# Design review: an antibody Fv against a bacterial DUF1559 domain-containing protein

This site on a bacterial DUF1559 domain-containing protein mixes charged side chains, histidines, small nonpolar residues and exposed backbone. A binder has to cover that surface while compensating the polar groups it strips of water. All structures and outcomes here are computed predictions, not measurements, and real binding may differ.

Target sequence: MGSFSDYAENKILDHLFGKGNYTPPTIYVGLSTTDPGDSGAGLSEPSGNGYARVVTTPADWNAAAGGLLDNAHAITLGPATGDWGTLTHFALFDAAGGGHLLLHGALVHPKTIESGDSARFAGGELTVTLD

Starting Fv: VH: QVQLVQSGAEVKKPGSSVKVSCKASGYTFNKYSIEWVRQAPGQGLEWMGIIYTLTGKTDYNQRFKGRVTITADESTSTAYMELSSLRSEDTAVYYCARAGSLSGTYLDLWGQGTLVTVSS VL: DIVMTQTPLSLSVTPGQPASISCRSSQSLVDPNGFTDLHWYLQKPGQSPQLLIYEVSNRASGVPDRFSGSGSGTDFTLKISRVEAEDVGVYYCMQRLYKEITFGQGTKLEIK

A model of the two together, with the target as the first chain:
């Protein structure tokens, strides 16, 4: 289940109360071996070994219902060219590298990724909740 | 050995409920989802739903709308499927299965099946 | 719903002869990352289904190399180069492009 970052929460509140517009960003999916936390201080993405964030479009995500939104179809990271470790969390960003953490959540199932593996998240596996 | 073992056959009356169990062994239970598929006599396979065992999240086939409940108990490595308001058309073999560790798009292990017969 | 249509629904084959089973989907099964979420299962008499081929053409562990899968987009084929007695059963194609799984109707393979 996912949680909004401090950055995204402030952007949403500012938008709703007219303190600054927030244009929907392009969403990139990344993975973390540890819980990023709302500040992102705990973020631990794989480095090298073929790891890269994956760009998505709105069609890759279901419409929210009951405060829940999830991926519509499989999202794939990889293939790895070396070990990424055991991924326990996903993270959503507004850039392919750097940028801002927008959301984070525990993976429904942790994945240990070694050379030649791809992490494939079927529809419903990447879930974000508000409230 | 890695396996899914299901509870025994059941005979039920229309309007009642059935709860089928699926016990996992030989692997880490919360590292895999559990899914349910049924097969009416002489018919093909019909997906019913999934539980993500780590979080308890469920997704259901809309055709069973409100009649199916899938649960899991990590402490016993057992998943359950409960089907309520049974009708004669619910007579089928019910299978549990799990997805692959790297890809959730296919089922790599199946239970032996549980025959549920609904008759008056 | 993505509808999966298999042809033929029944097949009688002389041992040692080839067999071919077709599966057609109502829409493309290619995901945005280029993977194709089409799989094949065999259900032998009295048994539960077992994975035969995953992602169009990859044989599951222990599956003999006389089984092969091919296809793209909406049209897929399972081939058995030389049918043997243990190949009897019902063959299903299956897709999972989205959350829901749908299966083809099944193709019953019998020995003539």
């Amino acid at each position: 289940m996912g949680s909004f970052s401090d950055y995204a929460e402030n952007k949403i509140l500012d938008h709703l109360f007219g303190k600054g517009n927030y244009t929907p960003p392009t969403i990139y999916v990344g993975l973390s071996t540890t819980d990023p936390g709302d500040s992102g201080a705990g973020l631990s993405e794989p480095s090298g070994n073929g790891y890269a964030r994956v760009v998505t479009t709105p069609a890759d995500w279901n419409a929210a219902a009951g405060g829940l939104l999830d991926n519509a179809h499989a999202i794939t990271l990889g293939p790895a060219t070396g070990d990424w470790g055991t991924l326990t969390h996903f993270a959503l960003f507004d850039a392919a590298g750097g940028g801002h953490l927008l959301l984070h959540g525990a993976l429904v199932h942790p994945k240990t990724i070694e050379s030649g593996d791809s992490a494939r998240f079927a529809g419903g596996e990447l879930t974000v909740t508000l409230d | 050995q890695v396996q899914l073992v299901q509870s025994g056959a059941e005979v039920k009356k229309p309007g009642s409920s059935v709860k089928v169990s699926c016990k996992a062994s030989g692997y880490t239970f919360n590292k895999y989802s559990i899914e349910w598929v049924r097969q009416a006599p002489g018919q093909g396979l019909e997906w019913m739903g999934i539980i993500y065992t780590l979080t308890g999240k469920t997704d259901y086939n809309q055709r069973f709308k409100g009649r199916v409940t899938i649960t899991a108990d990590e402490s016993t490595s057992t998943a359950y499927m409960e089907l309520s308001s049974l009708r004669s058309e619910d007579t089928a073999v019910y299978y549990c299965a799990r997805a692959g560790s790297l890809s959730g798009t296919y089922l790599d292990l199946w239970g032996q099946g549980t025959l549920v017969t609904v008759s008056s | 719903d993505i509808v999966m249509t298999q042809t033929p629904l029944s097949l009688s084959v002389t041992p040692g002869q080839p067999a071919s089973i077709s599966c057609r989907s109502s829409q493309s099964l290619v995901d945005p990352n280029g993977f194709t979420d089409l799989h094949w299962y065999l259900q032998k008499p009295g048994q539960s289904p077992q994975l035969l081929i995953y992602e169009v053409s990859n044989r599951a562990s222990g599956v003999p190399d006389r089984f092969s899968g091919s296809g793209s987009g909406t049209d897929f084929t399972l081939k058995i180069s030389r049918v043997e007695a243990e190949d009897v059963g019902v063959y299903y194609c299956m897709q999972r492009l989205y959350k829901e799984i749908t299966f083809g109707q099944g193709t019953k393979l019998e020995i003539k």

Binder residues are marked HC (heavy chain) or LC (light chain), and unmarked residues belong to the target. Numbering runs sequentially along each chain.

## CDR-L1 and the surroundings of R120

LC D31V replaces an aspartate that forms a salt bridge with the target's R120. If the binder takes on this change, its engagement with the target will likely be enhanced. The valine lies against H73, which suggests that nonpolar contact is worth more here than charge, perhaps because LC D37 and LC E55 already pair with R120. This variant becomes the parent, the design on which further changes are made.

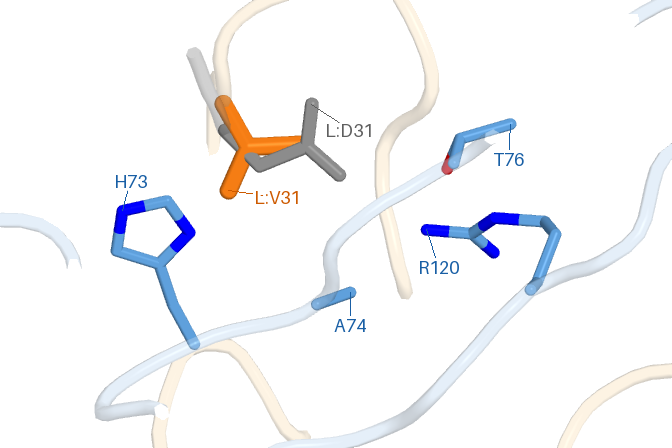
LC D31V near H73, A74, T76 and R120, with the old side chain gray, the new one orange and target residues blue. Here and below, any dashes link polar atoms that lie close in one sampled model; the text follows the consensus of the predictions, so the two can differ.

HC G104S/LC F35E alters a glycine that grazes R120, A122 and E125, and a phenylalanine resting on T76 and R120. For this variant, predicted affinity relative to the parent falls. The serine hydrogen-bonds to E125 and the backbone of R120 and A122, and the glutamate pairs with R120, but HC K57 loses its hydrogen bond to T127. The new polar contacts may not repay the loss of glycine's flexibility or the aromatic ring.

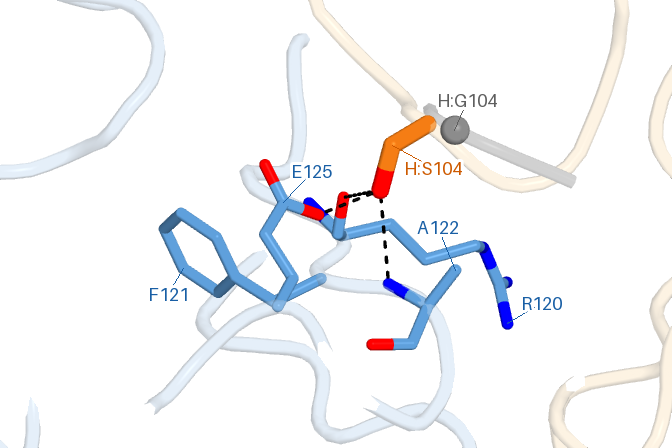
HC G104S with target residues R120, F121, A122 and E125.

LC D37E lengthens an acid that is salt-bridged to R120. Introduce it and what you get is a steep decline in predicted binding. No reliable bound structure emerges, so the new contacts are unknown. Since the charge is unchanged, the likely problem is the extra length.

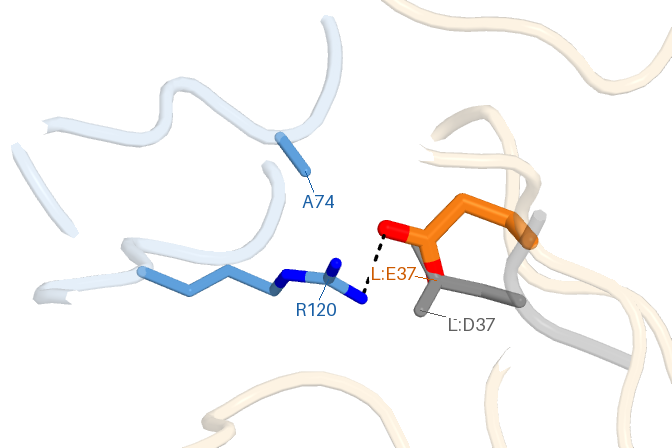
LC D37E beside target residues A74 and R120.

HC T105E/LC F35Y/LC L97Y changes a threonine against A122, the phenylalanine on T76 and R120, and a leucine skimming A72, H73 and A74. This variant's engagement with the target likely fades sharply. The glutamate gains a salt bridge to R120 and both tyrosines keep their predecessors' contacts, while LC N33 loses its hydrogen bond to the T76 backbone. Burying another acid may be costly, but no single change can be blamed.

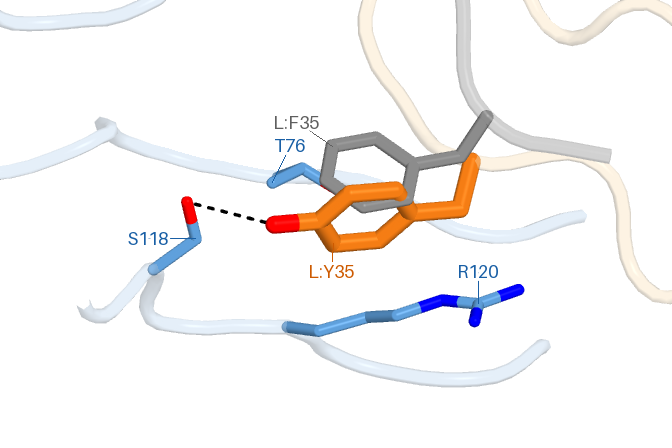
LC F35Y with target residues T76, S118 and R120.

LC N33Y replaces the asparagine that hydrogen-bonds to the T76 backbone. If the binder takes on this change, its engagement will likely be impaired. The tyrosine reaches V55 instead, and that contact apparently does not make up for the lost bond.

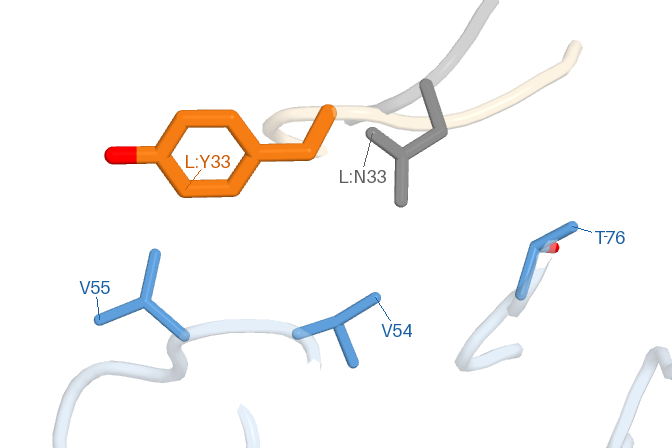
LC N33Y near target residues V54, V55 and T76.

## The heavy-chain loops and CDR-L3

HC K57R/HC S101Y involves two loops. The lysine pairs with D70, touches L68, and hydrogen-bonds to T127 and the G124 backbone, while the serine's backbone bonds to K111. For this variant, predicted affinity relative to the parent rises.

The arginine keeps the hydrogen bonds but gives up the salt bridge. The tyrosine retains the backbone bond, leans on K111 and bonds to the T112 backbone. Elsewhere, HC L54 settles against H109 and P110, HC T105 meets R120, and HC D59 no longer sits close to the like-charged D70. Broader packing and less repulsion could both contribute, and the pair of changes is carried into the new parent.

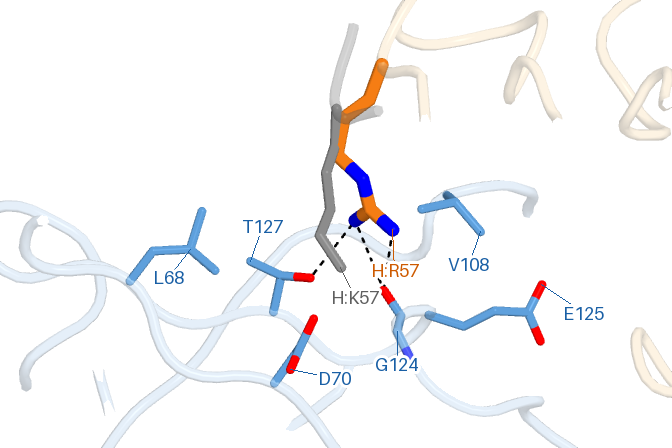
HC K57R among target residues L68, D70, V108, G124, E125 and T127.

LC Y98V removes a ring that lies against A72 and H73. Introduce it and what you get is essentially no shift in predicted binding. The valine only brushes those residues, but LC L97 gains a backbone hydrogen bond with A74 and LC R96 reaches A122. Such rearrangements may offset the losses. The parent keeps its tyrosine.

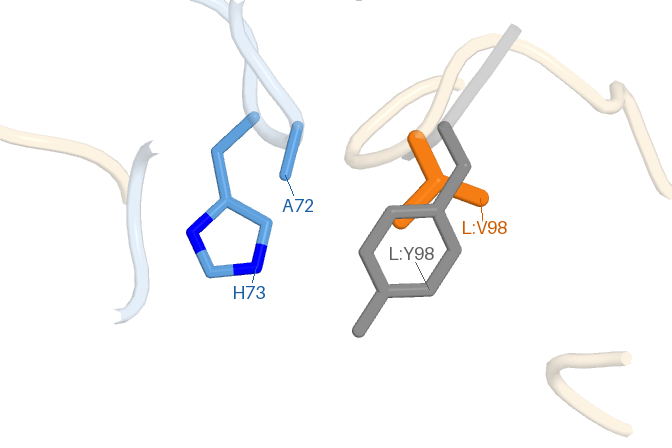
LC Y98V beside target residues A72 and H73.

## CDR-H3 and its light-chain neighbours

HC L102E/LC V31E/LC N33D places acids at three positions. The leucine touches D117 and bonds backbone to backbone with R120, the valine covers H73 and A74, and the asparagine now only grazes T76. This variant's engagement likely fades markedly. Both new LC acids form salt bridges with R120, but HC E102 loses the leucine's contacts and neighbouring CDR-H3 packing loosens. An acid near D117, the loss of the valine, or both may be responsible.

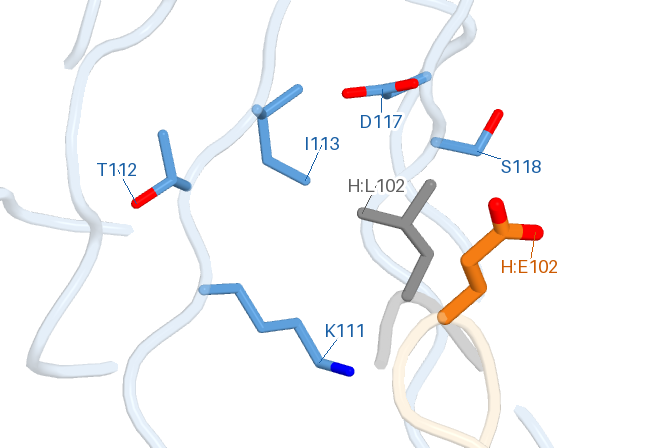
HC L102E with target residues K111, T112, I113, D117 and S118.

HC Y32F/HC L102I/LC L97Y alters a tyrosine at the fringe of H109, the same CDR-H3 leucine, and an LC leucine now resting on H73. If the binder takes on these changes, its engagement will likely be severely impaired. Both new rings keep the earlier contacts. The isoleucine still meets D117 and gains a backbone bond to K111, but loses the one to R120, and HC Y101 stops packing against K111. Branching close to the backbone may distort the loop, though that change is not tested alone.

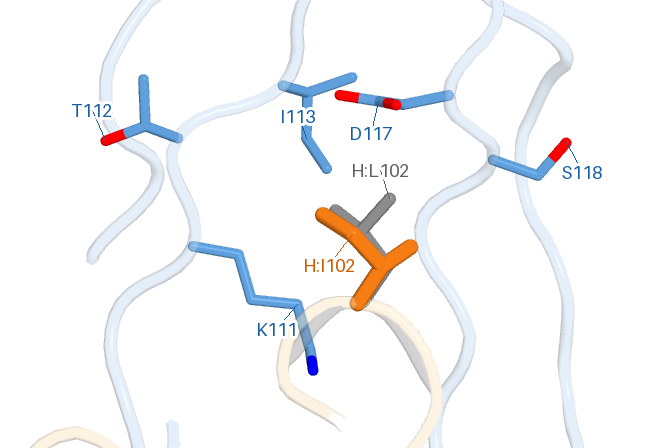
HC L102I near target residues K111, T112, I113, D117 and S118.

HC T105E/LC V31D replaces the threonine against R120 and A122 and the valine against H73 and A74. For this variant, predicted affinity relative to the parent falls. The glutamate keeps only the A122 contact, the aspartate hardly reaches the target, and neither forms a salt bridge. The result fits the earlier preference for valine at LC 31, though the glutamate may add its own cost.

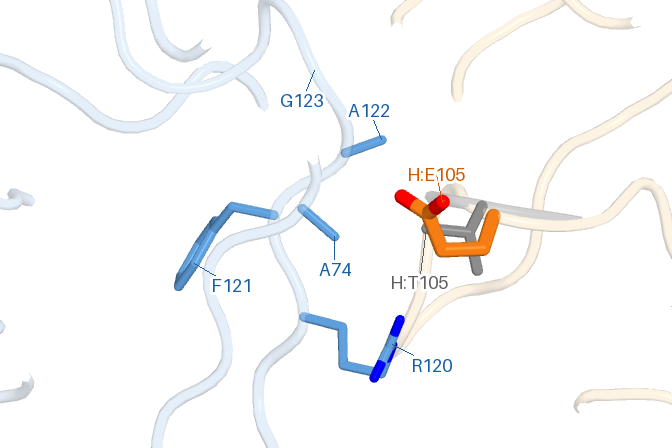
HC T105E with target residues A74, R120, F121, A122 and G123.

HC Y101D/LC Y98I removes the tyrosine at K111 and T112 and the one at A72 and H73. Introduce the pair and what you get is a large decline in predicted binding. The complex cannot be modelled with confidence. Because LC 98 tolerates valine, suspicion falls mainly on the HC change.

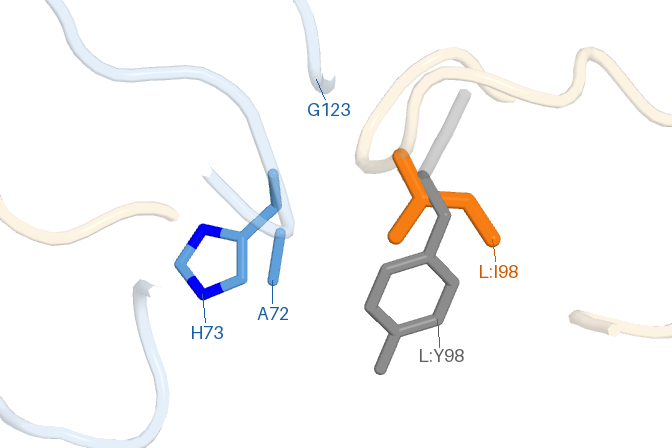
LC Y98I near target residues A72, H73 and G123.

HC Y101L/LC F35D replaces that same HC tyrosine and the phenylalanine now lying on A74 and R120. This variant's engagement likely fades greatly. Again there is no dependable structure from which to read contacts. Either ring may supply packing that its replacement cannot.

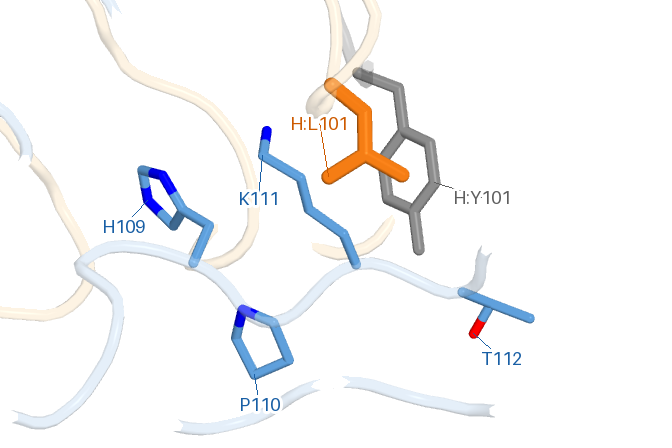
HC Y101L laid onto the parent's pose, with target residues H109, P110, K111 and T112.

## CDR-L2 and the loops around R120 and H73

LC E55Q neutralises an acid paired with R120. If the binder takes on this change, its engagement will likely be badly impaired. The glutamine scarcely contacts R120, and more distant interactions lapse, including HC L54 with H109 and HC R57 with T127. The two side chains are similar in size, so the charge is probably what matters.

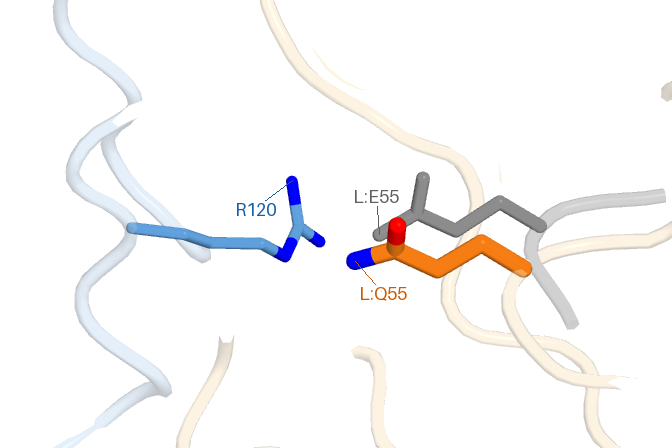
LC E55Q beside target residue R120.

HC S103G/LC L97F changes a serine against R120 and the leucine against H73. For this variant, predicted affinity relative to the parent drops. The phenylalanine stays on H73, but the glycine only skims K111 and R120. Despite new CDR-H2 contacts, HC Y101 loses its hold on K111 and HC T105 leaves R120. A more flexible CDR-H3 is one plausible cause, and the bulkier LC residue is another.

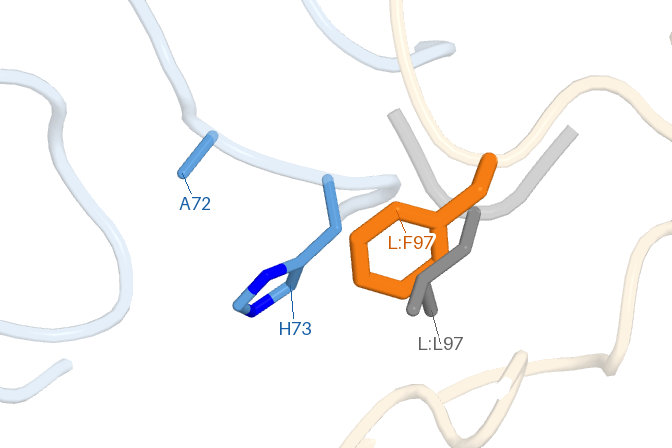
LC L97F with target residues A72 and H73.

HC T55S/HC D108E/LC N33D alters a threonine grazing V108, an aspartate with no lasting target contact, and the asparagine at the edge of T76. Introduce these and what you get is an improvement in predicted binding. Neither new HC residue engages the target consistently, whereas LC D33 rests on A74 and T76, hydrogen-bonds to T76 and pairs with R120. Those contacts offer an explanation, but the change is never isolated and also appears in the much poorer variant with HC L102E/LC V31E. All three changes are kept.

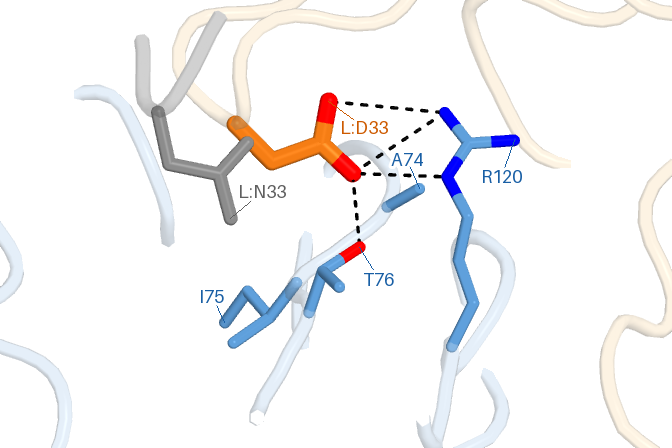
LC N33D among target residues A74, I75, T76 and R120.

## The whole interface

That last variant is the best overall, with a confidently modelled interface and far better predicted binding than the start. It carries HC T55S/K57R/S101Y/D108E and LC D31V/N33D.

Final Fv: VH: QVQLVQSGAEVKKPGSSVKVSCKASGYTFNKYSIEWVRQAPGQGLEWMGIIYTLSGRTDYNQRFKGRVTITADESTSTAYMELSSLRSEDTAVYYCARAGYLSGTYLELWGQGTLVTVSS VL: DIVMTQTPLSLSVTPGQPASISCRSSQSLVVPDGFTDLHWYLQKPGQSPQLLIYEVSNRASGVPDRFSGSGSGTDFTLKISRVEAEDVGVYYCMQRLYKEITFGQGTKLEIK

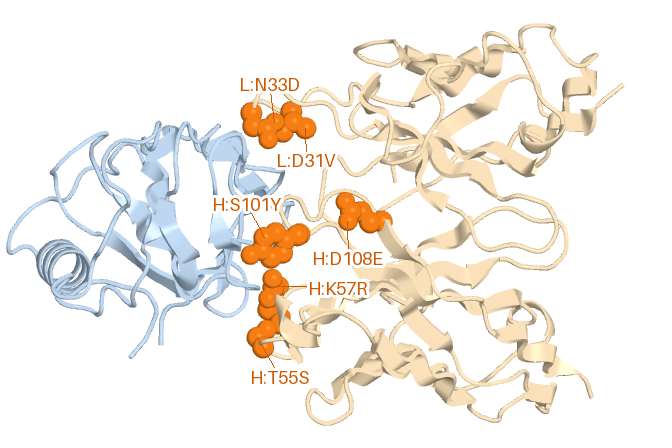
The final complex, with the target pale blue, the binder pale orange and side chains that differ from the start as orange spheres.

The predictions favor precisely placed acids around the target's R120: a short aspartate at LC 37, a charged glutamate at LC 55 and, less certainly, an aspartate at LC 33. Beside them, they favor a small nonpolar side chain at LC 31 against H73 and A74, and probably the ring of LC F35 over T76 and R120.

On the heavy chain, where the evidence comes from combined changes, the favored arrangement has tyrosine at HC 101 against K111 and T112, leucine at HC 102 with its backbone bonded to R120, and small hydroxyl-bearing residues at HC 103 and HC 105. HC Y52 against V108, H109 and E125 and the LC K99 salt bridge to D70 also contribute contacts, but remain untested. LC 98 can accept a smaller side chain.

The predictions argue against lengthening LC D37, neutralising LC E55, putting a bulky ring at LC 33 or disturbing the backbone bonds of CDR-H3. They also discourage adding acids wherever R120 is within reach, since several variants gain a salt bridge to it and still lose predicted affinity.